# Shaping a minibinder against a Marinobacter STAS protein

Our target is a STAS domain-containing protein from Marinobacter.

Target sequence: MSTEVPRAQLEAGVLSVFGAIDAHNVAPVRAEGERLVMAASGNLVVDLGGLSSAHSVILSMLLCWSRLAEKQGVSLSFTEAPDRLVSLAALSNLANWLQSRP

Starting binder sequence: HLSKKEIKFDMIFLRTLLDFGYYDYLYKFVKYILKNMDVDEAKDALKEFAKDVKKSKNVKSFKRVLKKFIKKHKKLKEQVKAAKEVLKVLN

Here is the predicted structure of the unmutated complex.
């Protein structure tokens, strides 16, 4: 368990994600981000700069948020993705998606 | 780049790719781990994933991913053998 509980928060159109996320703690963070996406009325930027880990489960979480945003007509883009997360995304050809903009 | 020892895949990610219909992404990830992880570790992990999805509605798509790897990478004898063993779990 990390010393900081992973979390997501929304402020001024920026959905920020924090902490060391892994398979044991991803579910509540994923659910919180889903609620924030559903409540959004416009474009969101997902700020990944607060992440302290790079696990594939993070990509799963982001895919879930992106799919929900698409259904809601909300544009979702990513910023500040850690280099290790981008490298992990590249293994399945998702690096461009992770670095795309609205 | 991640090193081979830093490559640890998560069942949740594989399941998300399969369930969301992202089969090309799933194929590329499966191909990468078979070619770049220790083949016995990759085999064991993929067999555990296979047991997890064996009764899911998307099992046929995972079978197609494995069959594609086998067809396209015939020269990778150990990796092909591993993929065939994973496929046997699904049958």
């Amino acid at each position: 368990m990390s010393t900081e509980v992973p979390r997501a928060q929304l402020e001024a159109g920026v959905l920020s994600v924090f902490g060391a996320i892994d398979a044991h703690n991803v579910a509540p963070v994923r659910a919180e981000g889903e609620r924030l996406v559903m409540a959004a009325s416009g474009n969101l930027v997902v700020d990944l700069g607060g992440l302290s880990s790079a696990h594939s489960v993070i990509l799963s979480m982001l895919l879930c948020w992106s799919r929900l945003a698409e259904k809601q007509g909300v544009s979702l883009s990513f910023t500040e993705a850690p280099d290790r997360l981008v490298s992990l995304a590249a293994l399945s050809n998702l690096a461009n998606w992770l670095q795309s903009r609205p | 780049h991640l090193s081979k020892k830093e490559i640890k895949f998560d069942m949740i990610f594989l399941r998300t790719l399969l369930d969301f219909g992202y089969y090309d992404y799933l194929y590329k990830f499966v191909k990468y781990i078979l070619k770049n992880m220790d083949v016995d570790e990759a085999k064991d992990a993929l067999k555990e994933f296979a047991k997890d999805v064996k009764k899911s509605k998307n099992v046929k798509s995972f079978k197609r991913v494995l069959k594609k790897f086998i067809k396209k990478h015939k020269k990778l004898k150990e990796q092909v053998k591993a993929a065939k063993e994973v496929l046997k779990v699904l049958n």

Every structure and effect we discuss comes from a computer prediction of the interface, and none has been confirmed by experiment.

## The first helix and its surroundings

We begin with T16V, which is expected to reduce affinity relative to the starting sequence, our working design. T16, in the binder's first helix, hydrogen bonds to target S60 and rests against S60 and L63. Valine is nearly the same size but has a methyl in place of the hydroxyl, and with it the binder can no longer be placed reliably on the target. That suggests the hydroxyl matters, and we keep T16.

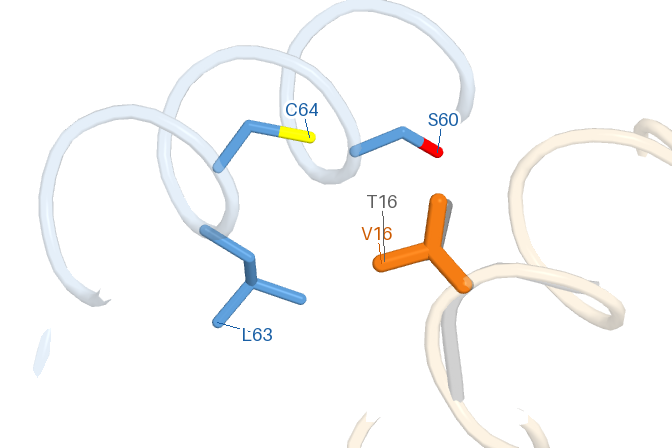
T16V beside target S60, L63 and C64, with the old side chain in gray, the new one in orange and target residues in blue. These views use one predicted model apiece and draw its polar contacts as dashes; the text goes by what most predictions agree on, which may be fewer bonds.

Next comes L2F, and predicted affinity stays about the same. In the binder's opening loop, L2 only grazes target S87, L88 and L91, whereas phenylalanine settles against target R84 and L88. Closer contact brings no evident benefit here, so the leucine stays.

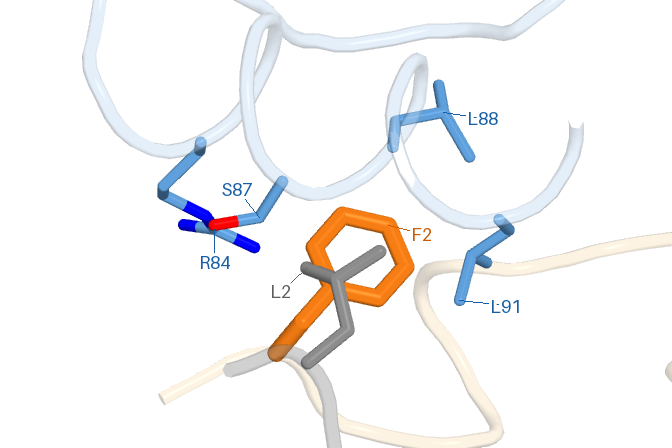
L2F with target R84, S87, L88 and L91.

What about I12H, back in the first helix? It is expected to leave affinity essentially unchanged. Histidine leans on target V57 as isoleucine does, although binder F20 loses touch with target L63. Position 12 seems able to take a more polar side chain, but we do not carry the mutation forward.

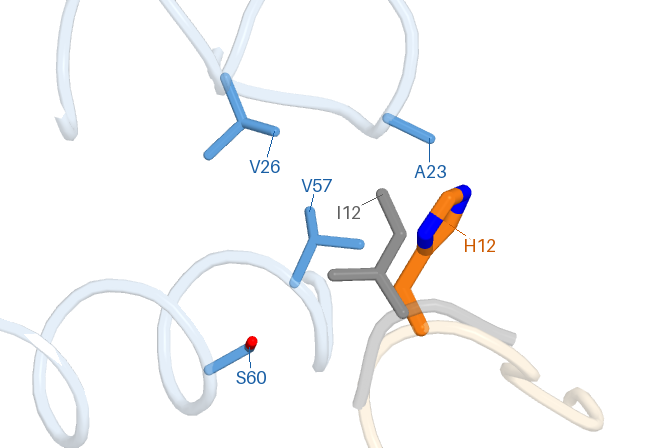
I12H with target A23, V26, V57 and S60.

The double mutation F20L/K57P also makes little difference to predicted affinity. Binder F20, at the end of the first helix, lies against target L63, C64 and R67, and its backbone hydrogen bonds to R67. Leucine preserves all of this except the C64 contact. Binder position 57, in a loop, has no lasting contact with the target in either form. Elsewhere, binder I7 reaches target L91 and binder F29 leaves target S92. The working design stands.

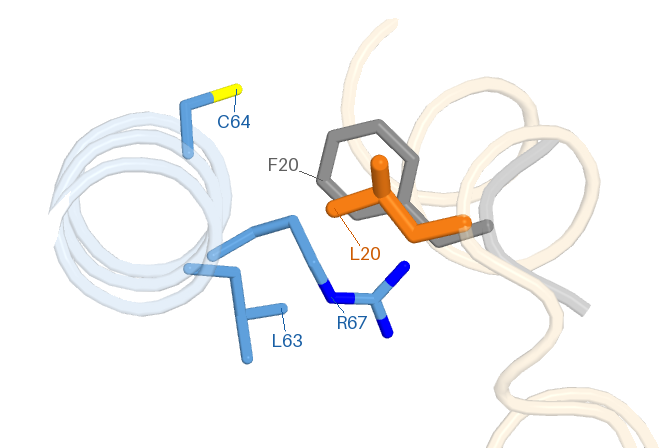
F20L with target L63, C64 and R67.

We return to position 16 with T16N, which is expected to reduce affinity. Asparagine can form hydrogen bonds, yet the prediction gives no dependable binding arrangement. Polarity alone is apparently insufficient: threonine's short, branched shape may be what lets it bond to target S60 while touching L63. We keep it.

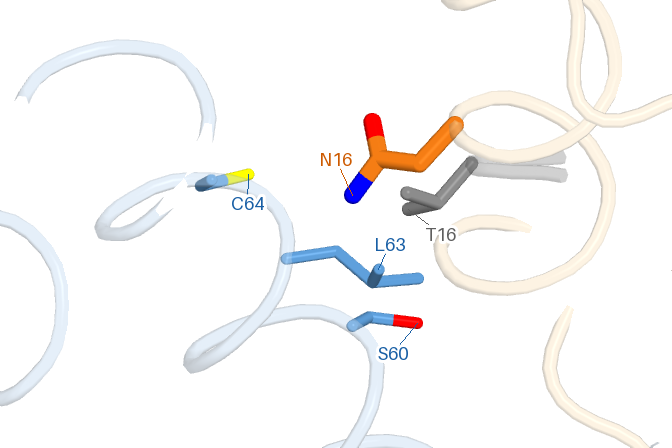
T16N with target S60, L63 and C64.

With D10L, earlier in the same helix, we again expect reduced affinity. Binder D10 hydrogen bonds to target S56 through its backbone, and with leucine the binder's placement becomes uncertain. Leucine has the same backbone, so that bond alone does not explain the result. Perhaps a larger, greasy side chain suits this polar spot poorly. D10 remains.

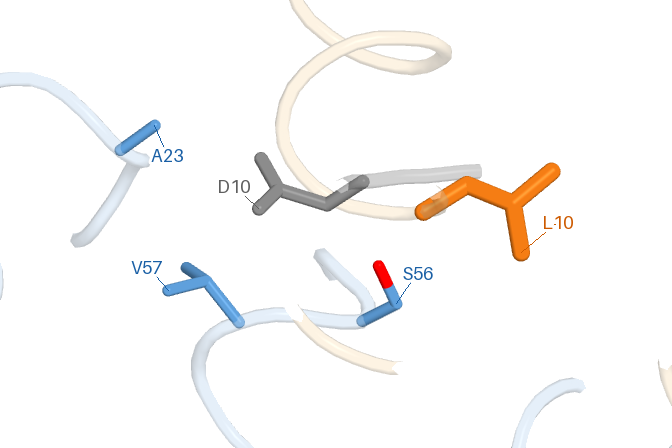
D10L, laid onto the earlier design's pose, with target A23, S56 and V57.

Now take D10S/I12A, for which expected affinity holds about level. Serine keeps the backbone bond to target S56 and adds one from its side chain, consistent with a small polar residue suiting position 10. Alanine only skims target V57 and S60. Target L63 gains binder F13 and loses binder Y22, while binder F29 parts from target S92. These changes may offset one another or may each matter little. Neither mutation is kept.

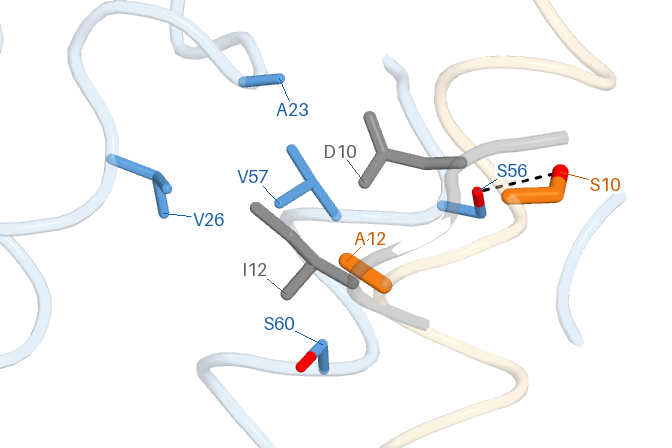
D10S and I12A with target A23, V26, S56, V57 and S60.

The next trial, T16K, is expected to reduce affinity. A long, charged lysine replaces the threonine that fits against target S60 and L63, and no trustworthy complex emerges. Taken with valine and asparagine, this suggests that the site needs compactness and a hydroxyl together. T16 stays.

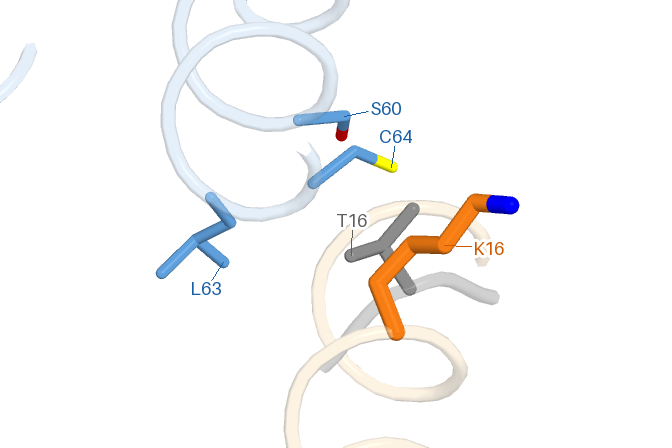
T16K with target S60, L63 and C64.

## The second helix and the loop before it

Moving to the binder's second helix, we try Y25N, which is expected to enhance affinity greatly. Tyrosine lies against target S92, N93 and L94. Asparagine still touches S92 and L94, and now hydrogen bonds to the target backbone at S92 and N93. Where a helix gives way to a loop, backbone groups often have bonding capacity to spare, and a short amide probably reaches them better than a long aromatic side chain does. Y25N enters the working design.

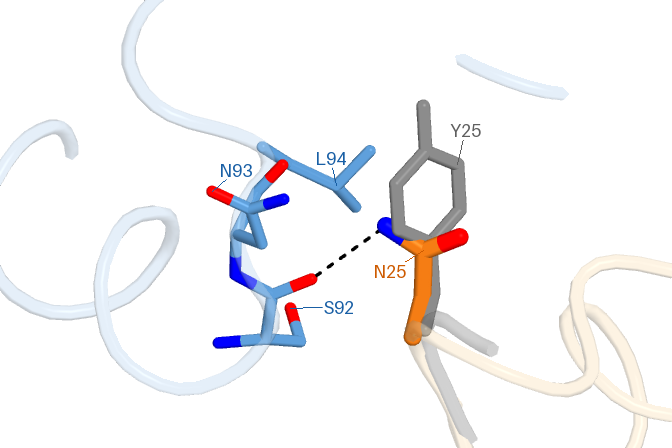
Y25N with target S92, N93 and L94.

On that background, K28A leaves predicted affinity about where it is. Binder K28, a turn further along, contacts target S92 and N93; alanine reaches only S92. Meanwhile, the backbone of binder K8 gains a hydrogen bond to target S56. The length and charge of K28 appear dispensable, but with nothing gained we retain it.

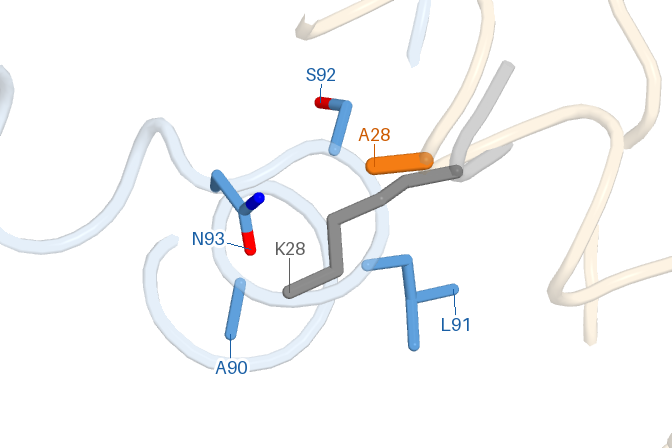
K28A with target A90, L91, S92 and N93.

Another turn brings us to Y32F, and this is expected to reduce affinity. Both rings sit against target L91, and binder I12 even gains contact with target A23, so the contacts do not account for the loss. The missing hydroxyl may have a role we cannot see. We keep Y32.

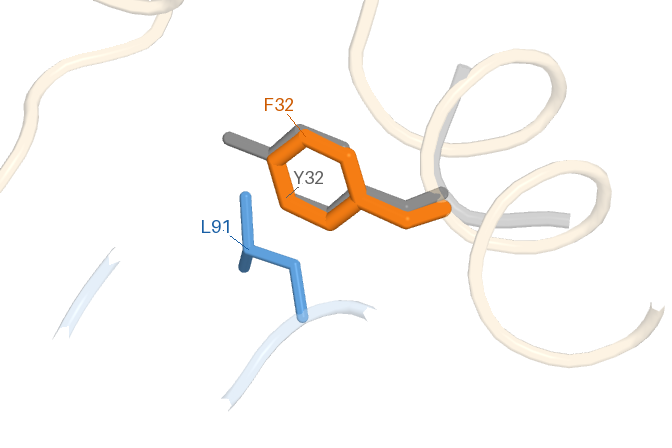
Y32F with target L91.

Then comes Y22L/K31A, a pair expected to enhance affinity. In the loop between the binder's helices, leucine touches target L63 as tyrosine does. Binder position 31, in the second helix, makes no persistent target contact before or after. Leucine may fit its nonpolar neighbour better, or alanine may steady the helix, but the contacts offer no explanation and we cannot credit either mutation alone. Both join the working design.

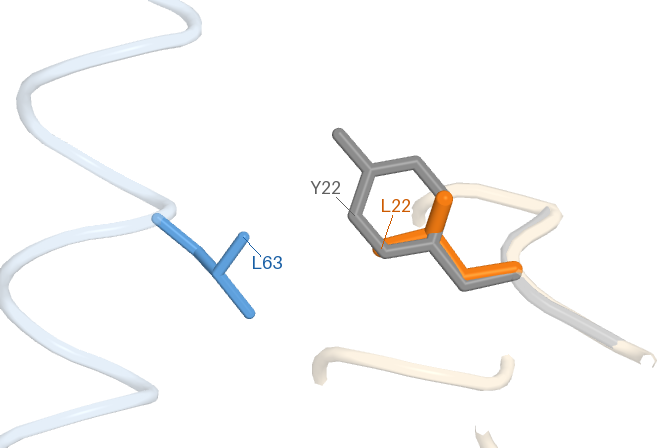
Y22L with target L63.

## Across the face of both helices

Our next pair, F9Y/D10R, is expected to reduce affinity. In the first helix, F9 only brushes target H55 and S56, whereas tyrosine contacts target D22, A23, H55 and V57 and bonds through its backbone to S56. Arginine, however, gives up D10's backbone bond to S56 and the contacts D10 now makes with A23 and V57.

Binder F13 gains target L63, but binder I7 loses target L91, and binder K8 loses both target H55 and a backbone bond to S56. Position 10 may again be resisting a larger residue, though the pairing leaves that open. We keep neither mutation.

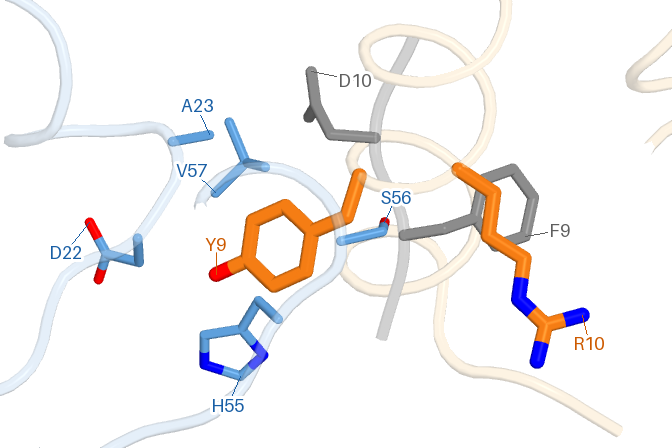
F9Y and D10R with target D22, A23, H55, S56 and V57.

For L17V/F29W, with a mutation in each helix, the expectation is sharply reduced affinity. Binder position 17 scarcely meets the target in either form. Tryptophan keeps F29's contacts with target L91 and S92 and extends to S56. Binder K8 and F9 pick up target A23, and F9 also meets target D22, while I7 and K8 lose the same contacts as in the previous trial. The larger ring may shift the first helix, or valine may weaken the binder's own packing. We set both aside.

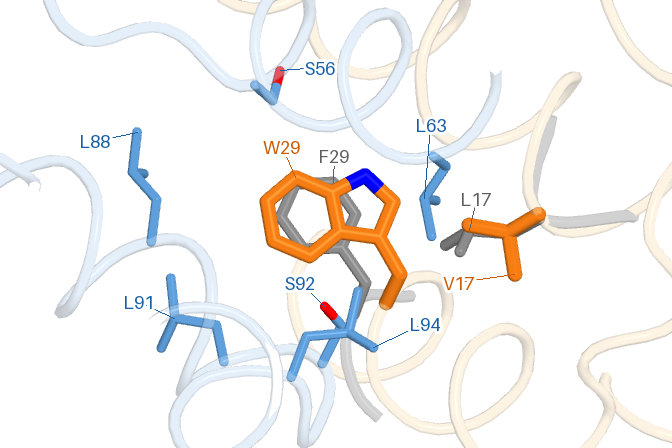
L17V and F29W with target S56, L63, L88, L91, S92 and L94.

E6I/Y32L is likewise expected to reduce affinity by a wide margin. Binder E6, in the first helix, forms a salt bridge with target R84, while uncharged isoleucine finds no stable partner. Leucine at position 32 still meets target L91. Binder K28 gains contact with L91 and a hydrogen bond to the backbone of target A90, but I7 and K8 suffer the same losses again. Removing the salt bridge could be costly, and Y32F suggests that removing the tyrosine could be too. The working design is unchanged.

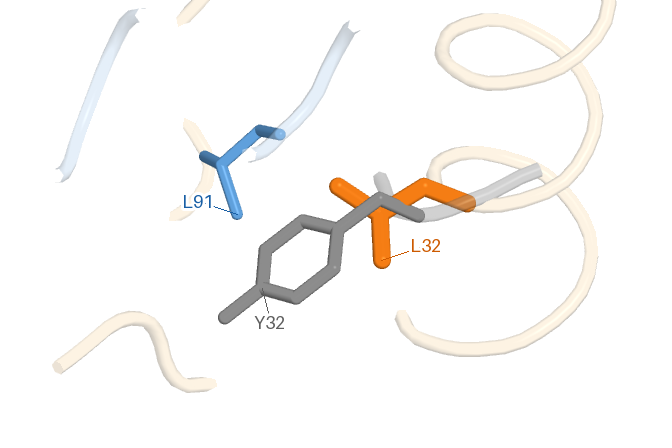
Y32L with target L91.

## The two ends of the first helix

What happens with F20W? It is expected to reduce affinity substantially. Tryptophan touches the same target residues as phenylalanine, L63, C64 and R67, but the hydrogen bond from the binder's backbone to R67 disappears. Recall that the smaller leucine keeps that bond and is tolerated. We can infer that the extra bulk may push the helix end out of position, and F20 stays.

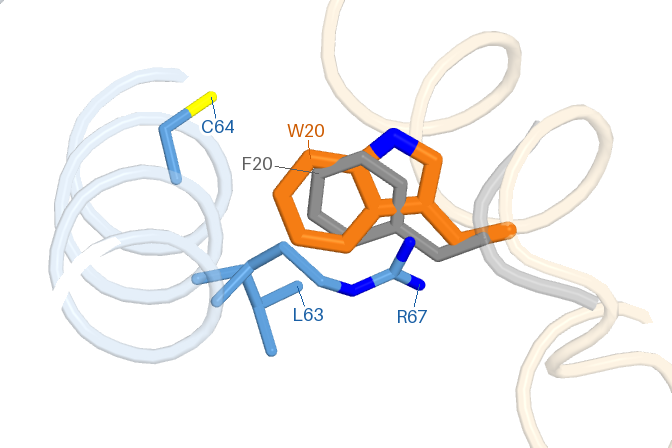
F20W with target L63, C64 and R67.

Toward the other end of the helix, F9N is expected to enhance affinity. Where phenylalanine makes only glancing contact with target H55 and S56, asparagine hydrogen bonds to the backbone of target A23, nestles against H55 and V57, and bonds through its own backbone to S56.

The neighbours adjust as well. Binder E6 and D10 gain hydrogen bonds to target H55 and S56, respectively, and binder I12 meets target A23. The familiar I7 and K8 contacts vanish here too, so their loss need not be harmful in itself. As at position 25, a small amide seems well matched to accessible target backbone. We carry F9N forward.

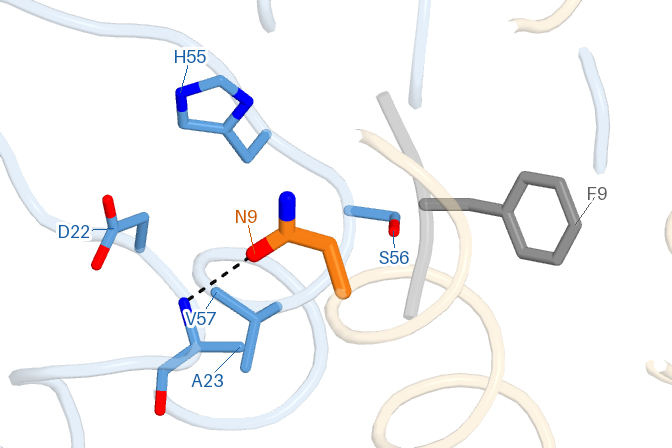
F9N with target D22, A23, H55, S56 and V57.

Against this working design, K8H/F20R is expected to reduce affinity. Histidine rests on target A23, which binder K8 only grazes. Arginine at position 20 hydrogen bonds to the backbone of target L63, but loses the packing against L63 and C64 and the backbone bond to R67. It also puts a positive charge against that target arginine. Repulsion and lost packing are plausible causes, though we cannot exclude a part for K8H. Neither is retained.

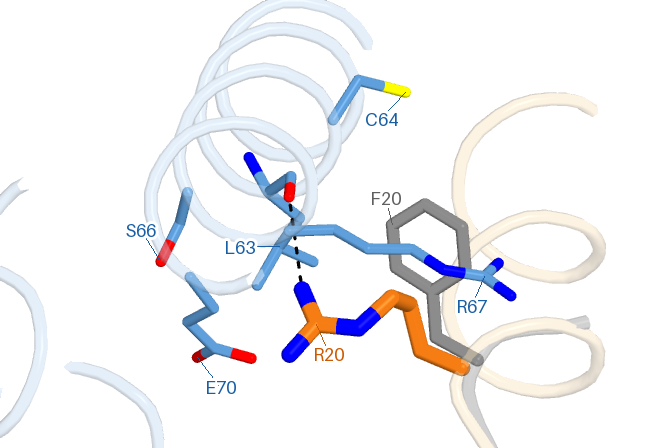
F20R with target L63, C64, S66, R67 and E70.

## The interface as a whole

The best design of the series carries F9N/Y22L/Y25N/K31A. Its interface is predicted with confidence, and together these mutations are expected to enhance affinity greatly over the start.

Final binder sequence: HLSKKEIKNDMIFLRTLLDFGLYDNLYKFVAYILKNMDVDEAKDALKEFAKDVKKSKNVKSFKRVLKKFIKKHKKLKEQVKAAKEVLKVLN

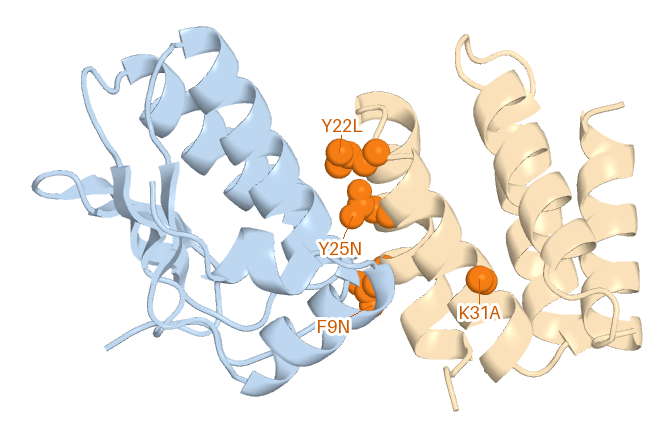
The final complex, with the target in pale blue, the binder in pale orange and side chains that differ from the start as orange spheres.

So what does this target want from a binder? The predictions favor short amides at binder positions 9 and 25, where they bond to the target backbone at A23 and at S92 and N93. Between these sites they favor threonine at binder position 16, offering its hydroxyl to target S60. A small polar residue appears to suit binder position 10, beside target S56.

Nonpolar packing surrounds those bonds. Binder F13, which no trial varies, spans target S56, L59, S60, S92 and L94. Binder F20 and L22 cover target L63, with leucine apparently acceptable at 20 and the benefit of L22 seen only alongside A31. Binder F29 and Y32 cover target L91, with tyrosine preferred at 32. Binder positions 2, 12 and 28 look more forgiving.

The predictions argue against replacing T16 or Y32, placing leucine at position 10, or enlarging position 20 to tryptophan. Less directly, the paired mutations caution against arginine at 10 or 20, removing the charge of E6, and combining valine at 17 with tryptophan at 29. Overall, they favor moderately sized nonpolar side chains over the target's leucines and compact polar ones where its backbone is within reach.